Side-chain swaps in a minibinder against a DUF4426 domain-containing protein

A binder at this site had to cover aliphatic and aromatic side chains spread over strands, loops and a helical stretch, while accommodating the polar and acidic groups among them. The target was a DUF4426 domain-containing protein from Pseudomonadota, and the binder was a helical miniprotein of 86 residues. All structures and binding effects were model predictions, and experiments might show something different.

Target sequence: MSTSIRTVCMTLAVLGLMSGCGGPGPGSAPPAGSPPTAAEPAGAASKDFGDYVVHFSALSTDQLTPEVARTYGITRSRNRALLNVSVLKKAEGTLGKPVTARVTALVANDTGQVKDSTVREIREGEAVYYIADYAVSNGETLVFNVEVVPEGATAALPLRFTQTFYGE

Starting binder: QELSDEELEEELERLLEELIEEFLKENPELAKKYRKKISAAEFFSDFLFFLSERPINSKAYNNLIFKMIKYRKRQKEILEEYDEQQ

Co-folded model of the target and the binder:
């Protein structure tokens, strides 16, 4: 047994996980509106569409380990951004099941320049992901417009998020 | 302050073990289900959902989920170690 629950905070700080731990301060929580100074999350996000939850994230590809990048054919670079999308269907007896989907992404910067890429499926047994990568410049903000149509579904599940990348 | 690739791999492994233990503690009914019968894909999808409810950053998220998919044997070892503690 080498696992220590007490070191979670320390490990999270090394990997930057603590920057995603925004929460109310000690004592009574105020009624929360949209706090104007909320910490910018650098984390993965999800959107609940009722029967489905779509998990999405983006990061500079140099943040992937060499093994992960090589395994999935991702070029590690501070000037490339990875989009990762996972689709989970809610089911009894589980927290969710990964499902296949048609995933399309229209990605542009904040001046409207479209970024070309191909969304590809990664499948490992029943686990399924959709990834794409995009060229980015230092300080460039990308707007990700993603549409998900799960296998067997009739409705599209739209999501949109932004992220700024700091390259060379 | 940047971790070497080897140091990052070690920290990701420690983090994976800690998150799996936390996941099982928070979801005892799932832990019982896994003791009876488990597929790696079913464990992975439940754990992925657990991660989506936590404030973790994209670096940790992406490296952990890709690492978990590739190392199905390690998932099984972690679950067996957890079961022995109970």
């Amino acid at each position: 047994m080498s696992t220590s629950i007490r070191t979670v905070c320390m490990t999270l700080a090394v990997l930057g996980l603590m920057s995603g731990c925004g929460g109310p301060g000690p004592g009574s929580a105020p009624p929360a509106g949209s706090p104007p100074t909320a910490a910018e999350p650098a984390g993965a996000a999800s959107k609940d569409f009722g029967d489905y939850v779509v998990h999405f994230s983006a990061l500079s590809t140099d943040q992937l380990t060499p093994e992960v990048a090589r395994t999935y054919g991702i070029t590690r670079s501070r000037n490339r951004a990875l989009l990762n999308v996972s689709v989970l269907k809610k089911a009894e007896g589980t927290l969710g099941k990964p499902v296949t989907a048609r995933v399309t992404a229209l990605v542009a910067n904040d001046t409207g320049q479209v970024k070309d890429s191909t969304v590809r499926e990664i499948r490992e047994g029943e686990a399924v992901y959709y990834i794409a990568d995009y060229a980015v410049s230092n300080g460039e903000t990308l707007v990700f417009n993603v549409e998900v149509v799960p296998e067997g579904a009739t409705a599209a599940l739209p999501l949109r998020f932004t992220q700024t990348f700091y390259g060379e | 302050q940047e971790l070497s690739d080897e140091e990052l791999e070690e920290e990701l492994e420690r983090l994976l073990e800690e998150l799996i233990e936390e996941f099982l503690k928070e979801n005892p009914e799932l832990a019982k289900k896994y003791r009876k019968k488990i597929s790696a894909a079913e464990f992975f999808s439940d754990f992925l959902f657990f991660l989506s409810e936590r404030p973790i950053n994209s670096k940790a998220y992406n490296n952990l989920i890709f690492k978990m998919i590739k190392y199905r044997k390690r998932q099984k070892e972690i679950l067996e170690e957890y079961d022995e503690q109970q």

In each round, swaps were made in the incumbent, the best binder so far, and the variant was compared with it.

1. I65V/F66L was predicted to be neutral. In binder helix 4, Ile65 had rested on target Tyr129, whereas the shorter valine only grazed target Asn84. Leu66 kept the phenylalanine's contacts with target Val68 and Tyr72 and added a backbone hydrogen bond to the latter. Leucine apparently supplied enough nonpolar surface to stand in for the ring, but the starting design remained the incumbent.

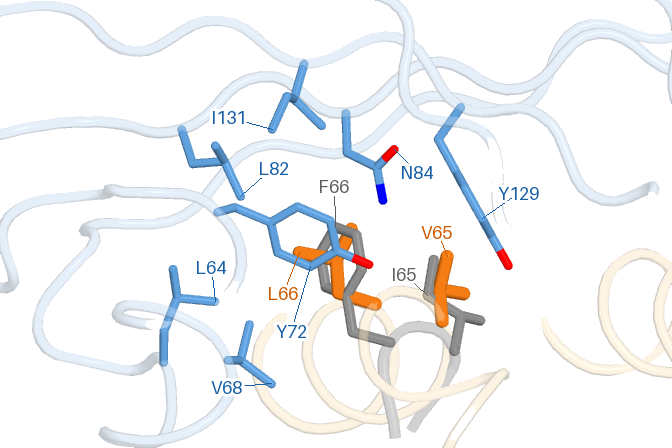
I65V/F66L is shown with old side chains in gray, new ones in orange and target residues, including Val68, Tyr72, Asn84 and Tyr129, in blue. Only one of the repeated predictions is pictured each time, with dashes for its possible hydrogen bonds; only those that persist from model to model count as bonds in the text.

2. F44Y/F66Y left predicted affinity essentially unchanged. In binder helix 3, residue 44 stayed against target Ala127 but exchanged target Tyr129 for Pro98. Binder Tyr66 hydrogen-bonded to target Glu67 and Thr71, keeping Val68 and giving up Tyr72. Losses elsewhere, including the hydrogen bond from binder Glu9 to target Thr65, may have offset the new polar contacts. Neither swap was kept.

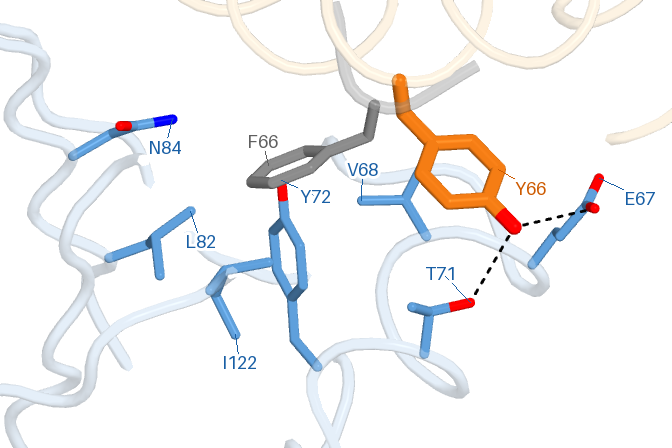
F66Y is shown with target Glu67, Val68, Thr71 and Tyr72.

3. With L48Q/I56L, predicted binding was stronger. Leu48, in binder helix 3, had leaned on target Leu88; glutamine instead lay against target Tyr129 and hydrogen-bonded to it and to Ser86. In a binder loop, Ile56 had only brushed target Gly43 and Ala44, while Leu56 settled on target Leu12. An amide plausibly suited the hydroxyl groups on the target's strands, although the loop swap could also have contributed. Both swaps were carried forward.

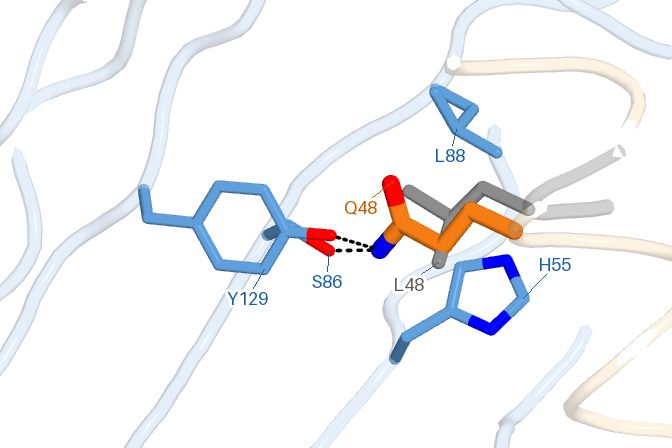
L48Q is shown among target His55, Ser86, Leu88 and Tyr129.

4. L8F/L19F decreased predicted affinity sharply and was discarded. In binder helix 1, Leu8 had sat against target Thr65, and Leu19 had made marginal contact with target Val8. The variant could not be placed reliably on the target, so its contacts were unknown. The larger rings may have crowded the interface or disturbed the binder's own helical packing.

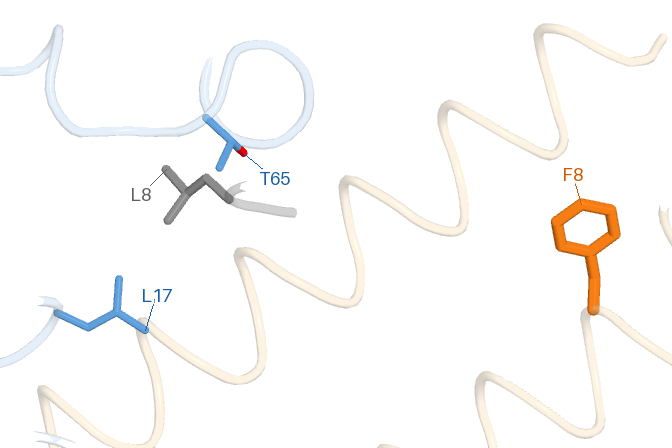
L8F is overlaid on the earlier pose beside target Leu17 and Thr65.

5. K25Y/R54V was predicted to be strongly deleterious. Lys25, in binder helix 1, had no persistent target partner, and the binder's loop residue Arg54 had only skimmed target Ile5. No dependable binding arrangement emerged once these positive charges were removed. The sparse original contacts did not explain the loss, and the incumbent stood.

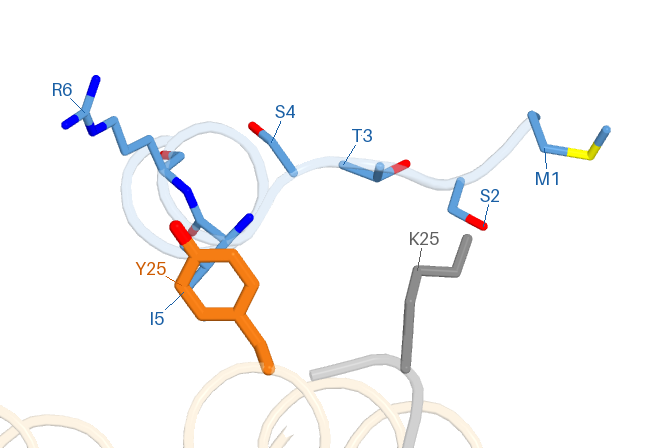
K25Y is overlaid on the earlier pose with target residues Met1 through Arg6.

6. After E9T/F49Y, predicted binding was much weaker. Glu9, in binder helix 1, had been close to the like charge of target Glu67, while Phe49, in helix 3, had touched target Val53 and Leu95. The variant's position was uncertain. Any relief of charge repulsion may have been outweighed by placing a hydroxyl among nonpolar groups, or by threonine's poor fit in a helix. The pair was dropped.

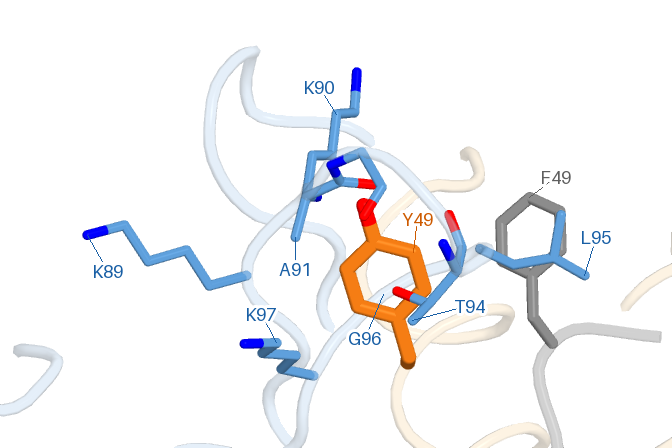
F49Y is laid onto the earlier pose beside the target segment from Lys89 to Lys97.

7. F49T/K67S increased predicted affinity. Binder Thr49 retained the ring's contact with target Leu95 and met Leu88 in place of Val53. Ser67, in binder helix 4, touched target Val68 as lightly as lysine had. The binder shifted, bringing its Phe23 onto target Leu95 and its Phe66 onto target Asn84 and Tyr129, although its Gln48 lost the hydrogen bond to Tyr129. A smaller residue at 49 may have allowed this reseating, but neither swap was tested alone. Both entered the incumbent.

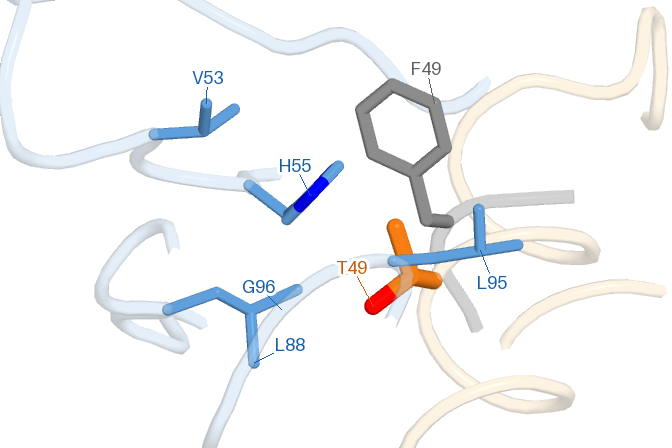
F49T is shown with target Val53, His55, Leu88, Leu95 and Gly96.

8. D46E/T49R was predicted to be deleterious. In binder helix 3, Glu46 preserved aspartate's contact with target Thr94 and its hydrogen bond to the Leu95 backbone. Arg49 kept threonine's target partners, Leu88 and Leu95, and also bonded to that backbone. However, the binder moved, and its Lys33 lost a hydrogen bond to the backbone of target Gly93. The longer, more flexible side chains perhaps cost more to hold in place than they returned, and they were not retained.

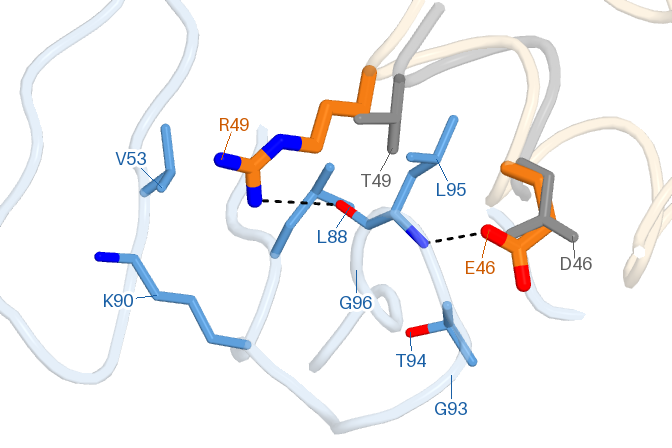
D46E/T49R is shown near target Leu88, Gly93, Thr94 and Leu95, with the old binder laid onto the new pose.

9. S45N/F66Q made predicted binding far weaker and was set aside. Ser45, in binder helix 3, had hydrogen-bonded to the backbone of target Gly96 and touched Pro98. Binder Phe66 had nestled among target Val68, Tyr72, Asn84, Tyr129 and Ile131. No trustworthy complex was obtained for the variant. Glutamine was probably too polar for that largely hydrophobic pocket, though asparagine may also have spoiled serine's close approach to the target loop.

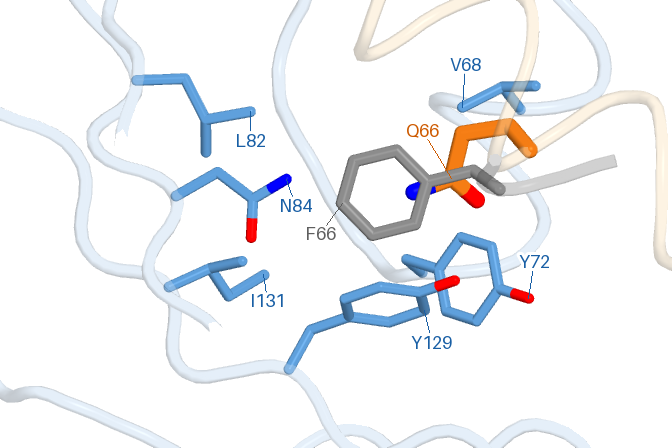
F66Q is overlaid on the earlier pose amid target Val68, Tyr72, Tyr129 and Ile131.

10. L12S/P55L brought a large decrease in predicted affinity. Residue 12, in binder helix 1, only grazed target Thr65 before and after, and loop residue 55 had no lasting target contact in either form. The binder shifted, gaining contacts through its Glu9 and Phe44, but its Phe23 left target Leu95 and its Thr49 left target Leu88. The effect was probably indirect, since leucine can support helix packing and proline restrains a loop. The incumbent was unchanged.

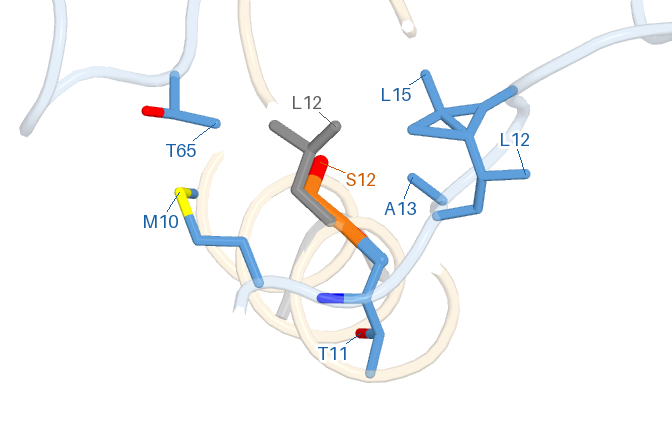
L12S is shown near target Thr11, Leu15 and Thr65, with the old binder laid onto the new pose.

11. A41Q/F66I was predicted to be highly deleterious. Ala41, in binder helix 3, had lain against target Glu126, and Phe66 had filled the pocket around target Val68 and Tyr72. The new side chains could not be located with confidence. Isoleucine is hydrophobic, like the leucine tolerated in round 1, but branches closer to the backbone and may have fitted poorly. Alternatively, glutamine may have been too large at 41. Neither swap was adopted.

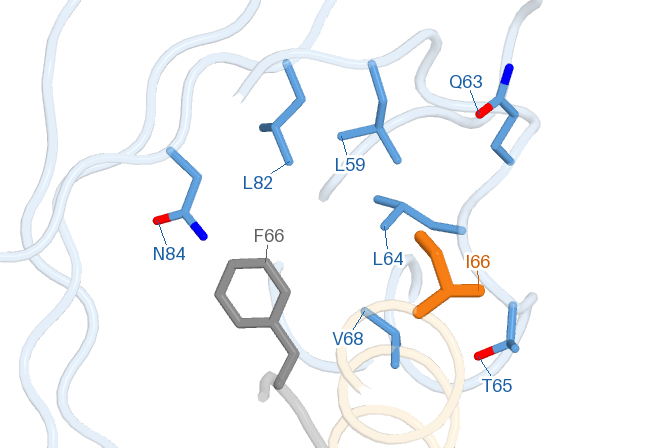
F66I is laid onto the earlier pose near target Leu64, Val68, Leu82 and Asn84.

12. With E53H/N63W, predicted affinity decreased greatly. Glu53, in binder helix 3, had scarcely reached target His55. Asn63, in helix 4, had hydrogen-bonded to the backbone of target Gln63 and Thr65 while resting on Leu64. The variant had no well-defined placement. A bulky indole could hardly reproduce the small amide's bonding pattern, making N63W the likelier, though unproven, cause. The pair was rejected.

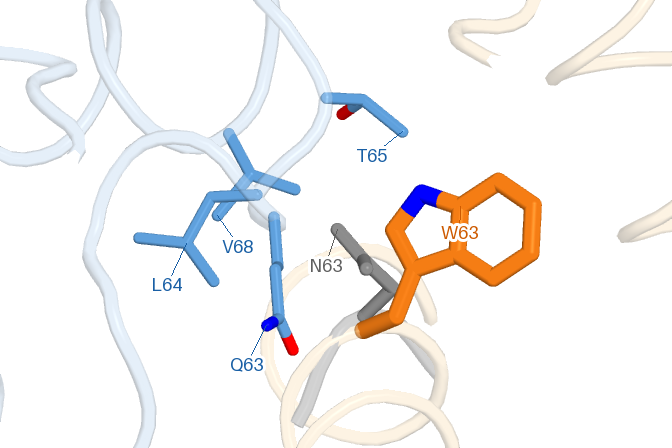
N63W is overlaid on the earlier pose with target Gln63, Leu64, Thr65 and Val68.

13. Q48M/N62M gave much weaker predicted binding and was not kept. Binder Gln48 had contacted target Tyr129, while Asn62, in helix 4, had hydrogen-bonded to target Ser57 and Asn84 and touched Leu59. The modelled complex was too uncertain to yield new contacts. Methionine lacks an amide's hydrogen-bonding groups, so the result suggested that one or both positions benefited from polarity.

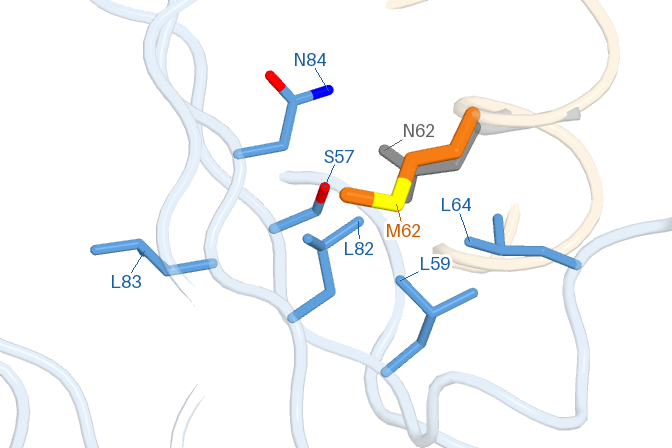
N62M is laid onto the earlier pose beside target Ser57, Leu59 and Asn84.

14. S52V/I69K brought a large increase in predicted affinity. In binder helix 3, Val52 kept serine's contact with target His55, added a backbone hydrogen bond to it and reached target Leu88. In helix 4, Lys69 stayed against target Glu124, as isoleucine had, adding a backbone hydrogen bond there and contact with target Gly125. The binder resettled, with its Gln48, Thr49 and Glu53 meeting target Ala127, Gly96 and Leu88, respectively, while some contacts with target Gly93 to Leu95 were lost. Valine plausibly covered more nonpolar surface, and lysine may have suited the acidic surroundings, although it formed no salt bridge. The two effects were not separated, and both swaps were carried forward.

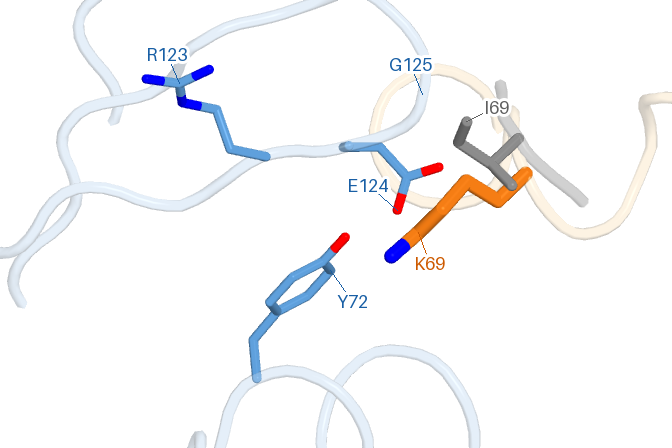
I69K is shown with target Tyr72, Arg123, Glu124 and Gly125.

15. For L8F/F66L, predicted binding was far weaker. Binder Leu8 had still rested on target Thr65, and Phe66 had by now been surrounded by target Val68, Tyr72, Leu82, Asn84, Ile122, Tyr129 and Ile131. No reliable geometry was found for the variant. Leucine may have underfilled this pocket, but F66L had been tolerated in round 1, whereas L8F had also featured in the loss of round 4. Either could have been responsible, and the incumbent was retained.

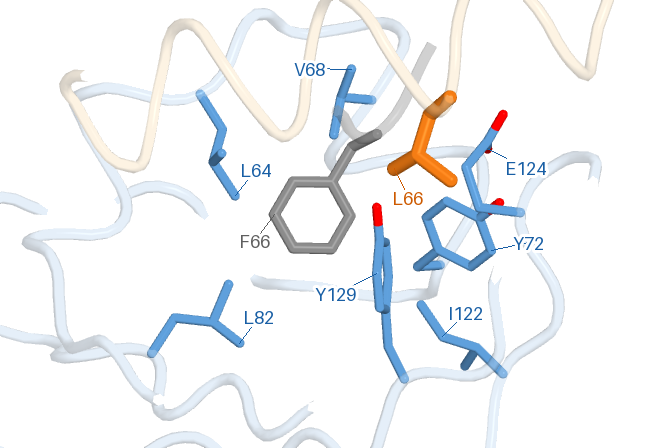
F66L is overlaid on the earlier pose among target Val68, Tyr72, Leu82, Ile122 and Tyr129.

The best design overall came from round 14 and carried L48Q/F49T/S52V/I56L/K67S/I69K. Its predicted binding was far stronger than that of the starting design, and its interface was modelled with confidence.

Final binder: QELSDEELEEELERLLEELIEEFLKENPELAKKYRKKISAAEFFSDFQTFLVERPLNSKAYNNLIFSMKKYRKRQKEILEEYDEQQ

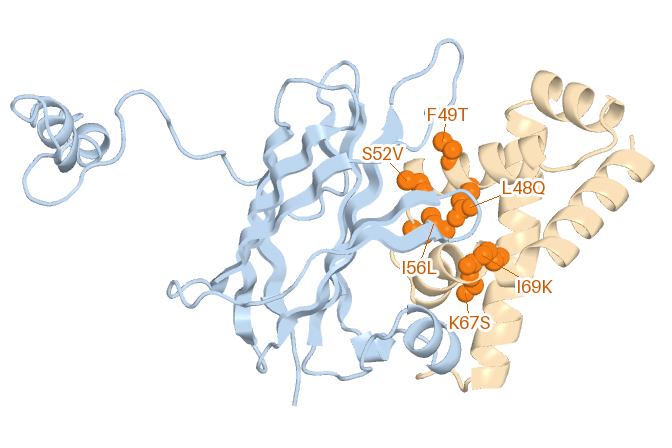
The whole final complex is shown with the target in pale blue, the binder in pale orange and side chains that differ from the start as orange spheres.

Taken together, the predictions favored an interface carried by binder helices 3 and 4, although paired swaps left individual preferences as inferences. On helix 4, they favored a large hydrophobic residue at 66, with phenylalanine filling the pocket lined by target Val68, Tyr72 and Tyr129; leucine and tyrosine had been tolerated in the starting design. Small amides at 62 and 63 supplied hydrogen bonds around target Gln63 and Thr65. Basic residues faced the acidic edges, with binder Lys69 beside target Glu124, and binder Lys70 and Arg72 forming salt bridges to target Glu67 and Glu126, respectively.

On helix 3, the predictions favored glutamine at 48, which ultimately hydrogen-bonded to the target backbone at Glu124, Glu126 and Ala127. They also favored compact side chains at 49 and 52, with threonine against target Leu95 and Gly96 and valine against target His55 and Leu88. They argued against variants with added bulk at binder positions 8, 49 or 63, glutamine or isoleucine at 66, or methionines in place of the amides at 48 and 62. They also warned against treating binder residues with little target contact, such as Leu12, Lys25, Arg54 and Pro55, as free to change.